Target, a CT398-like coiled coil hairpin domain-containing protein from Micrococcaceae: MVTATREHQELLLEIQDLISSVAQWRREHDAVATAERVRQARADAIQARAERDDELRQLDVLNRSVADLENAIAELATDIDVKEEQLLAGVEPRSEADRLARMLDILRERRSTLEETLVDTAEEREEKRADAQAAERVLSAAVAENQAAQVYVRDTRASLVERTNAAEAQRQEASAKLAPELLELFEKLVAEHGVGVARLDNDTCTATGLPLNPQELEHIRALGEEELAFCPQTGIILVRERGA

Starting minibinder: MTKKEQLEAILKQLHAKIDEYVDQNIKENDEKIEKMLIAQELVHEGSDALEDGAPDEKIQDIIDRIKAHLKS

Co-folded model of the target and the binder:
Amino acid sequence: MVTATREHQELLLEIQDLISSVAQWRREHDAVATAERVRQARADAIQARAERDDELRQLDVLNRSVADLENAIAELATDIDVKEEQLLAGVEPRSEADRLARMLDILRERRSTLEETLVDTAEEREEKRADAQAAERVLSAAVAENQAAQVYVRDTRASLVERTNAAEAQRQEASAKLAPELLELFEKLVAEHGVGVARLDNDTCTATGLPLNPQELEHIRALGEEELAFCPQTGIILVRERGA
Amino acid sequence: MTKKEQLEAILKQLHAKIDEYVDQNIKENDEKIEKMLIAQELVHEGSDALEDGAPDEKIQDIIDRIKAHLKS
């Protein structure tokens, strides 16, 4: 028959609390890298990069349009200059001079139209350039938040490891105070059930949340202080309240 | 070593790689941003596979992709 002082029964409860904390901290350690903050930060960075790239593609189209318009205007300017010199020289027959004048009118109207289009397109390009710069700032902020989220993951995992290691050392120290047969029984119950000890809180086993019947309670309350009580449903050790 | 244990081991290496990315200034380097985002997705896939008890074939696929990422 395994017995334990009241002090050692309370020590088992402390050891069980350490076991439960370590199990919780290991779950938290494994889960933090996939937390909502990390998922959202990744999604935001992907979206911001896609939006920046799209603004840059639109800017490239406008840059090409501006270049094409500038080239077309330069070609017209050359053609106009040649025909103006021909007309100014005054050696052409009247019918040819009239034809040149009409052609010049057409070319000048075309140049004026292209110049108006260039002004509008260049304004659109400058607006798009500002949009691309704004998208770049959004991306930079999203990446910074993504890095901050990962710093949080690293620091949180390191803190959980530190707490786990300290609790395991405390468990080893506390376990060394127990009689070998008591520790062996407790560890067997922990291996079988995940929990080796719980309180009897009034009529309820704190591990199951279920009440004991009056006959079970009467039996347990009749035990000597150093006699171990056991949960009828699980077989784990029950620590009674003093004077109960 | 089980496939689950192999995945756990390679995820430890991937977390260390992410720590390297965090210590770098990546915000003005598209290639480094891409590597960080890929590593984060692989951590997510690996963690879900462990939690859900995925088949060995799926776990091996994730391991192979993590190995490829670590070599890049």

Every structure and binding outcome here comes from computer prediction, not from measurement.

## Design 1: Ile18 to Met

Ile18, in the binder's first helix, rests against the target's Gln150. What happens when it becomes Met?

Result: Predicted binding is sharply reduced, and the binder can no longer be placed reliably on the target. The site may depend on the compact, branched shape of isoleucine. The starting design remains the incumbent.

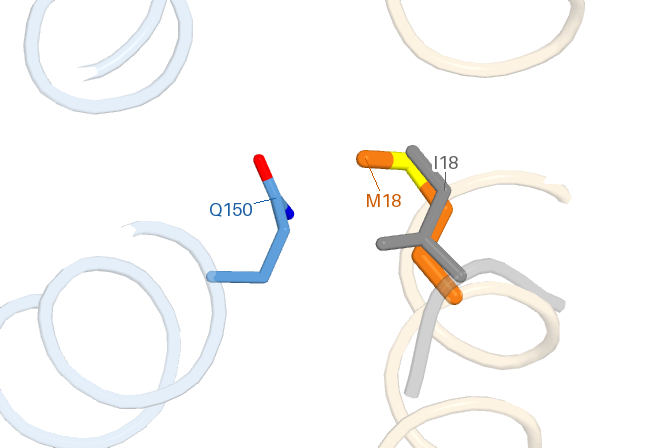
Ile18 to Met beside target Gln150, with the old side chain in gray, the new one in orange and the target residue in blue. Only one of the repeated predictions is pictured each time, with dashes for its possible hydrogen bonds; the text goes by what most predictions agree on, which may be fewer bonds.

## Design 2: Lys27 to Pro

Lys27, in the loop between the binder's first two helices, only grazes target Val143. How does Pro fare here?

Result: It comes out ahead in the prediction, and Pro27 joins the incumbent. Proline also just brushes Val143. Elsewhere, binder His44 gains a hydrogen bond to the backbone of target Ala33, while binder Ile26 and Leu37 lose some packing. These contacts do not clearly explain the gain; proline may stiffen the loop in a useful shape.

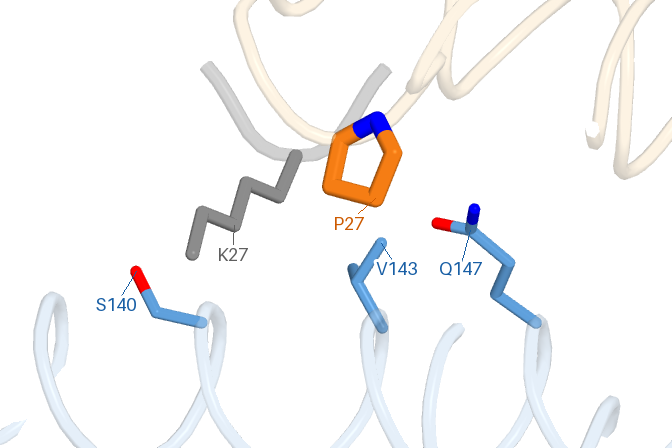
Lys27 to Pro, with target Ser140, Val143 and Gln147.

## Design 3: Glu41 to Met

Glu41, in the binder's second helix, lies against target Arg42 and forms a salt bridge with it. What does Met do in its place?

Result: The substitution is computed to be strongly unfavorable, and no dependable pose emerges. Methionine has neither a charge nor a good hydrogen-bonding group to offer the arginine, which probably accounts for the loss.

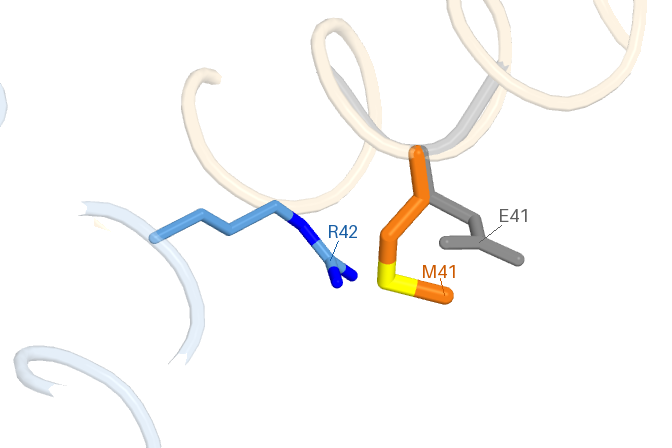
Glu41 to Met, overlaid on the incumbent's pose beside target Arg42.

## Design 4: Val22 to Asn

Val22, in the binder's first helix, lightly contacts target Gln147, Gln150, Val151 and Arg154. What if it becomes Asn?

Result: The design underperforms badly in silico, leaving its placement uncertain. Such light contacts hardly explain the drop. Asparagine is polar and a poor helix former, so it may unsettle this part of the binder.

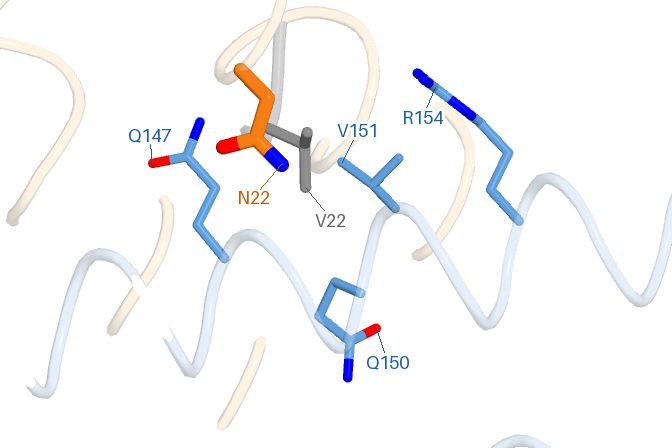
Val22 to Asn, overlaid on the incumbent's pose with target Gln147, Gln150, Val151 and Arg154.

## Design 5: His44 to Gln

His44, in the binder's second helix, sits against target Thr34 and Arg39 and hydrogen-bonds to the target backbone at Ala33. How does Gln compare?

Result: It comes out far behind in the prediction, with no trustworthy pose. Glutamine can still form hydrogen bonds, so the missing feature may be the flat packing surface of histidine.

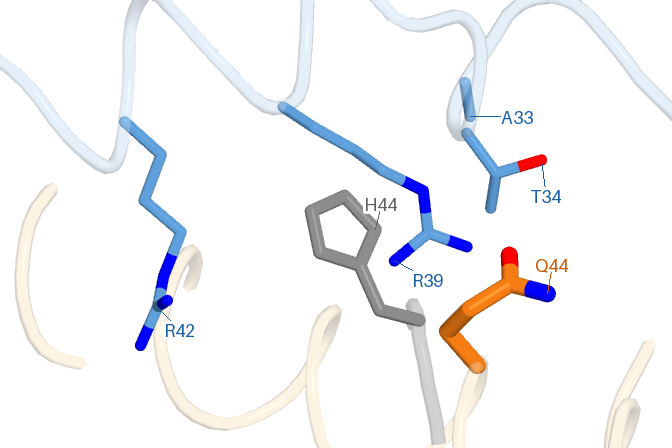
His44 to Gln, overlaid on the incumbent's pose with target Ala33, Thr34, Arg39 and Arg42.

## Design 6: His15 to Asp

His15, in the binder's first helix, leans on target Arg157. What is the effect of Asp?

Result: Asp is predicted to impair binding severely, and the complex has no well-defined arrangement. A nearby arginine does not guarantee a useful salt bridge. Aspartate may be too short to reach it, and it tends to weaken a helix.

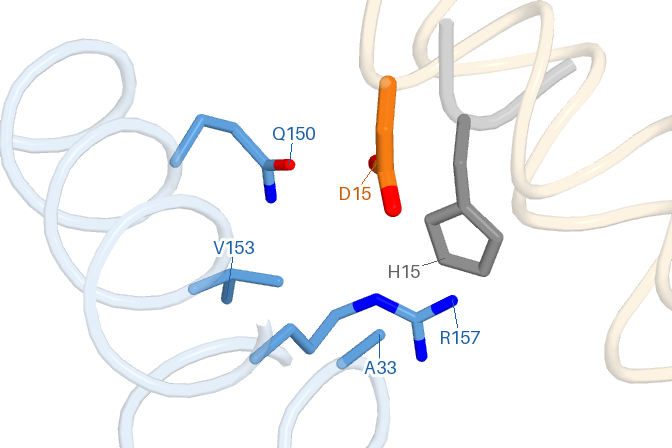
His15 to Asp, overlaid on the incumbent's pose with target Ala33, Gln150, Val153 and Arg157.

## Design 7: Ile18 to Tyr

Binder Ile18 still rests against target Gln150. What happens with Tyr here?

Result: Predicted binding is greatly reduced, and the pose is unreliable. With both flexible methionine and bulky tyrosine faring poorly, the likely explanation is a snug space suited to isoleucine.

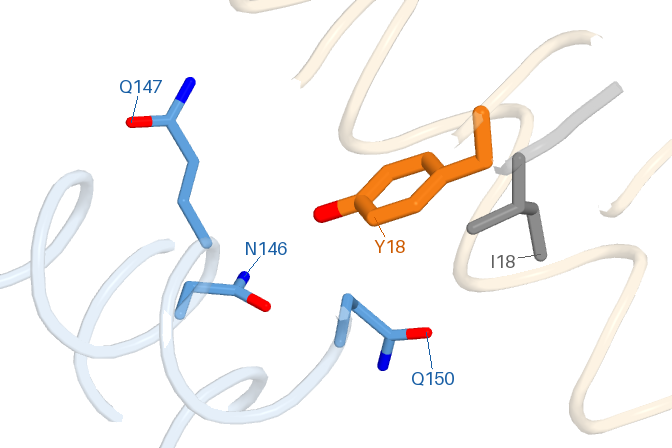
Ile18 to Tyr, with target Asn146, Gln147 and Gln150.

## Design 8: Gln40 to Lys

Gln40, in the binder's second helix, hydrogen-bonds to target Asn146 and nestles against target Arg42 and Gln150. How does Lys fare?

Result: It underperforms by a wide margin in silico, with no convincing placement. Lysine removes the amide and would put a positive charge near Arg42, and either could be responsible.

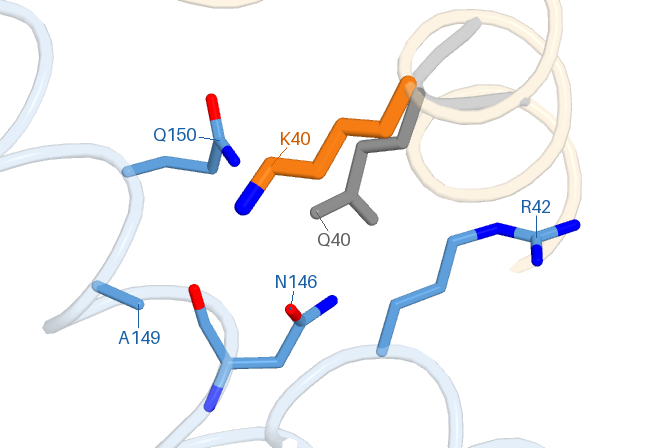
Gln40 to Lys, overlaid on the incumbent's pose with target Arg42, Asn146, Ala149 and Gln150.

## Design 9: His15 to Leu

Binder His15 lies against target Arg157. What does Leu do in its place?

Result: Predicted binding is improved, so the incumbent now carries Leu15 and Pro27. Leucine only skims target Ala33 and Arg157. Binder Leu37 regains its packing against target Arg42, while binder His44 loses its hydrogen bond to Ala33. With so little direct contact, the benefit may come from leucine's strong preference for helices, which aspartate lacks.

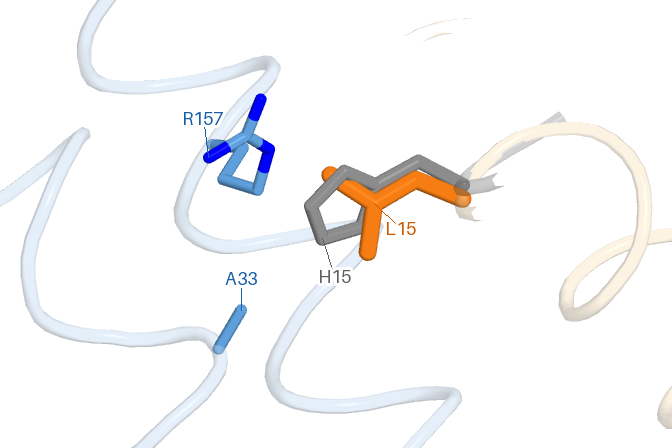
His15 to Leu, with target Ala33 and Arg157.

## Design 10: Asp23 to Tyr

Asp23, at the end of the binder's first helix, forms a salt bridge with target Arg154. What if it becomes Tyr?

Result: The design comes out far behind in the prediction. Tyrosine finds no consistent partner on the target. The substitution both removes a charge and adds a large ring, and this design alone cannot separate the two effects.

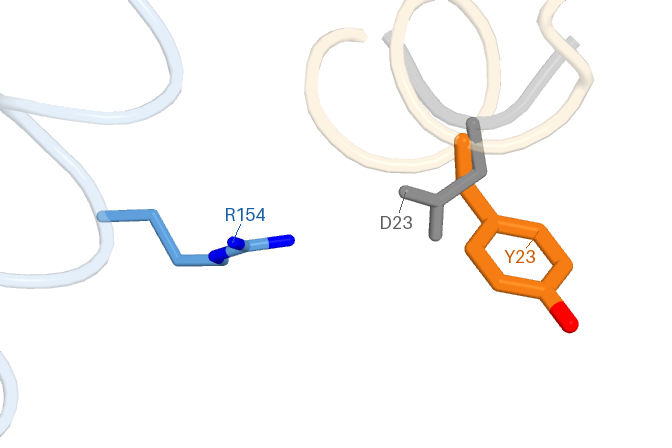
Asp23 to Tyr, beside target Arg154.

## Design 11: Gln40 to Asn

Binder Gln40 now rests on target Arg42 and hydrogen-bonds to target Asn146. How does the shorter amide of Asn compare?

Result: Asn is computed to be highly unfavorable. It keeps both contacts and even adds a hydrogen bond to target Gln150, so its own contacts do not explain the outcome. Elsewhere, binder Val22 and Ile26 gain packing, but binder Leu37 loses its packing against target Ile46, and binder Asp30 comes close to the like-charged target Asp53. The shorter reach may shift the binder into a poorer overall fit.

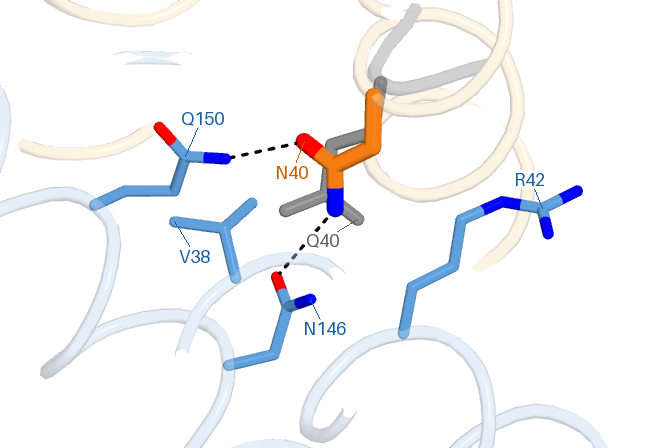
Gln40 to Asn, with target Val38, Arg42, Asn146 and Gln150.

## Design 12: Glu41 to Thr

Binder Glu41 meets target Arg42 through both packing and a salt bridge. What is the effect of Thr?

Result: Thr is predicted to impair binding, though less severely than Met. It lies against Arg42 and hydrogen-bonds to it, while binder Leu37 loses both its packing and its backbone hydrogen bond to that arginine. A neutral hydrogen bond seems to replace the charge pair only in part.

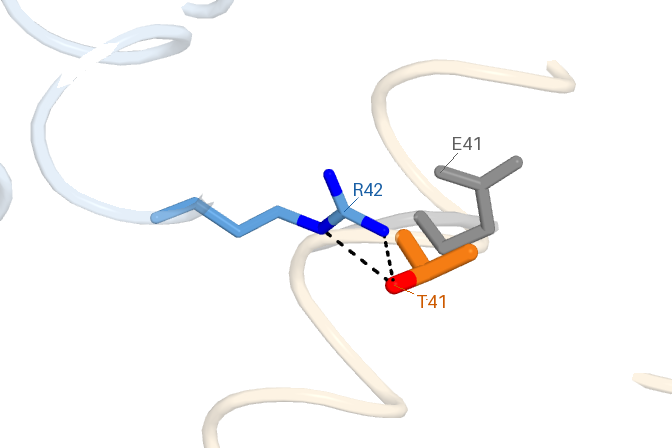
Glu41 to Thr, beside target Arg42.

## Design 13: Ile26 to Leu

Ile26, in the binder's loop, makes glancing contact with target Val143 and Gln147. What happens with Leu?

Result: Predicted binding is essentially unchanged, and the incumbent keeps Ile26. Leucine has no persistent contact with the target, suggesting that this side chain now contributes little to the interface.

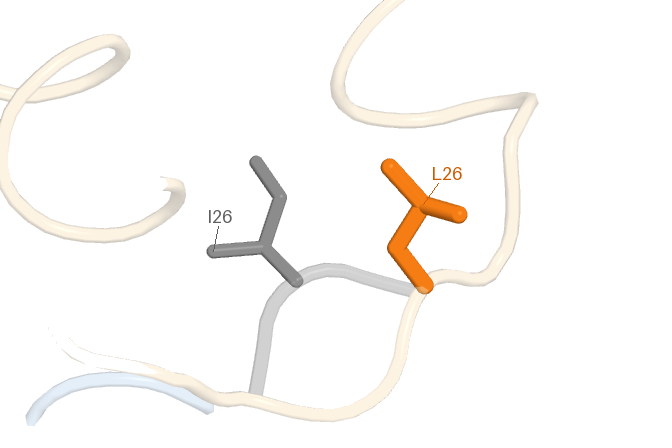
Ile26 to Leu, with the earlier binder overlaid on the new pose and no target residue near enough to draw.

## Design 14: Gln40 to Tyr

Binder Gln40 still contacts target Arg42 and hydrogen-bonds to target Asn146. How does Tyr fare?

Result: The design underperforms heavily in silico and yields no reliable pose. The ring may be too large for the site. Together with Lys and Asn, this suggests that the position needs both the amide and the length of glutamine.

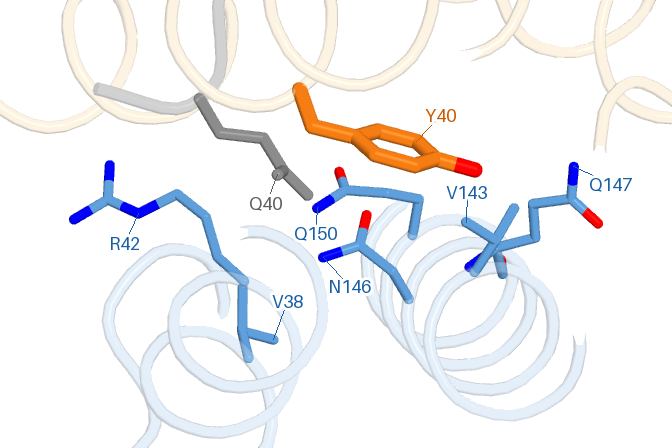
Gln40 to Tyr, with target Val38, Arg42, Val143, Asn146, Gln147 and Gln150.

## Design 15: His44 to Phe

In the incumbent, binder His44 sits against target Thr34 and Arg39. What does Phe do in its place?

Result: The design outperforms the incumbent in silico and replaces it. Phe44 keeps those contacts and extends to target Val38 and Arg42. Binder Glu28 also gains packing against target Val143 and a hydrogen bond to target Gln147, while binder Val22 loses its packing against target Gln150. A larger, nonpolar ring probably covers the valine and the arginine side chains better, which also fits the poor showing of ringless Gln.

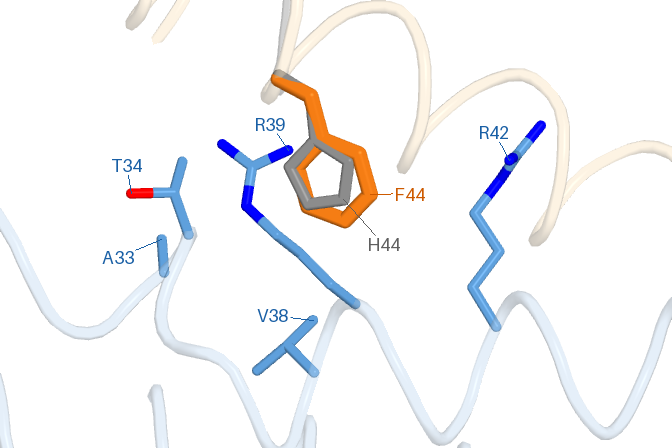
His44 to Phe, with target Ala33, Thr34, Val38, Arg39 and Arg42.

## Design 16: Asp23 to Ala

Binder Asp23 still forms its salt bridge with target Arg154. What if it becomes Ala?

Result: The design comes out about level in the prediction, and the incumbent keeps Asp23. Alanine makes no lasting target contact, and binder Asp30 comes near the like-charged target Asp53. The salt bridge therefore looks dispensable, which points to bulk as the likelier problem with Tyr.

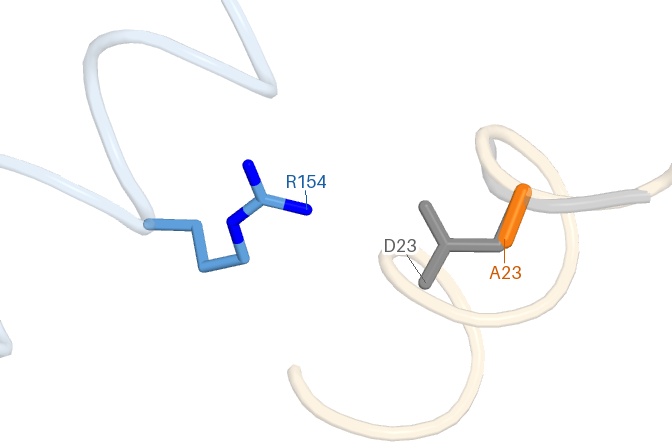
Asp23 to Ala, beside target Arg154.

## The best design

The best design overall combines His15 to Leu, Lys27 to Pro and His44 to Phe. It comes out far ahead of the starting design in the prediction, and its interface is modelled with confidence.

Final sequence: MTKKEQLEAILKQLLAKIDEYVDQNIPENDEKIEKMLIAQELVFEGSDALEDGAPDEKIQDIIDRIKAHLKS

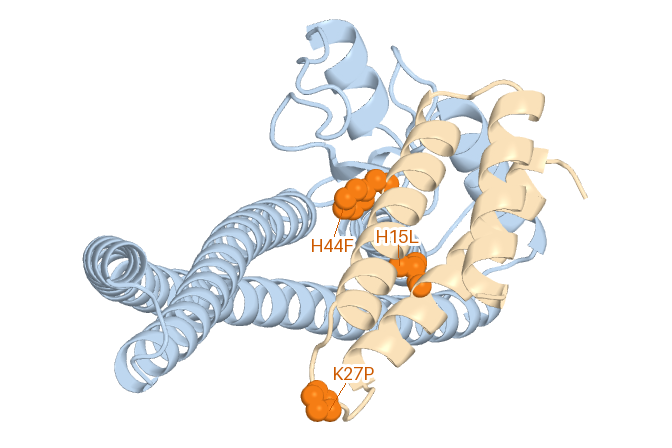
The final complex, with the target in pale blue, the binder in pale orange and the side chains that differ from the start as orange spheres.

## What this target wants

The predictions favor a binder whose second helix fits closely around target Arg42. On the binder, that means Leu37 for packing, Gln40 to reach target Asn146, a negative charge at position 41, and an aromatic ring at position 44, where Phe does best of those tried. In the binder's first helix, they favor branched Ile18 against target Gln150, nonpolar Val22 and helix-friendly Leu15, with Pro27 in the loop that follows.

Acidic residues complement this arginine-rich surface: binder Asp30, Glu34 and Asp48 pair with target Arg52, Arg49 and Arg39, respectively, although no substitution tests their worth. Charge pairs are not equally valuable, since binder Asp23 can become Ala at no clear predicted cost.

The predictions argue against changing the length or chemistry of binder Gln40, neutralizing Glu41, removing the ring at position 44, or replacing Ile18 with a longer or bulkier side chain. They also disfavor Asp at binder position 15, Asn at 22 and bulky Tyr at 23.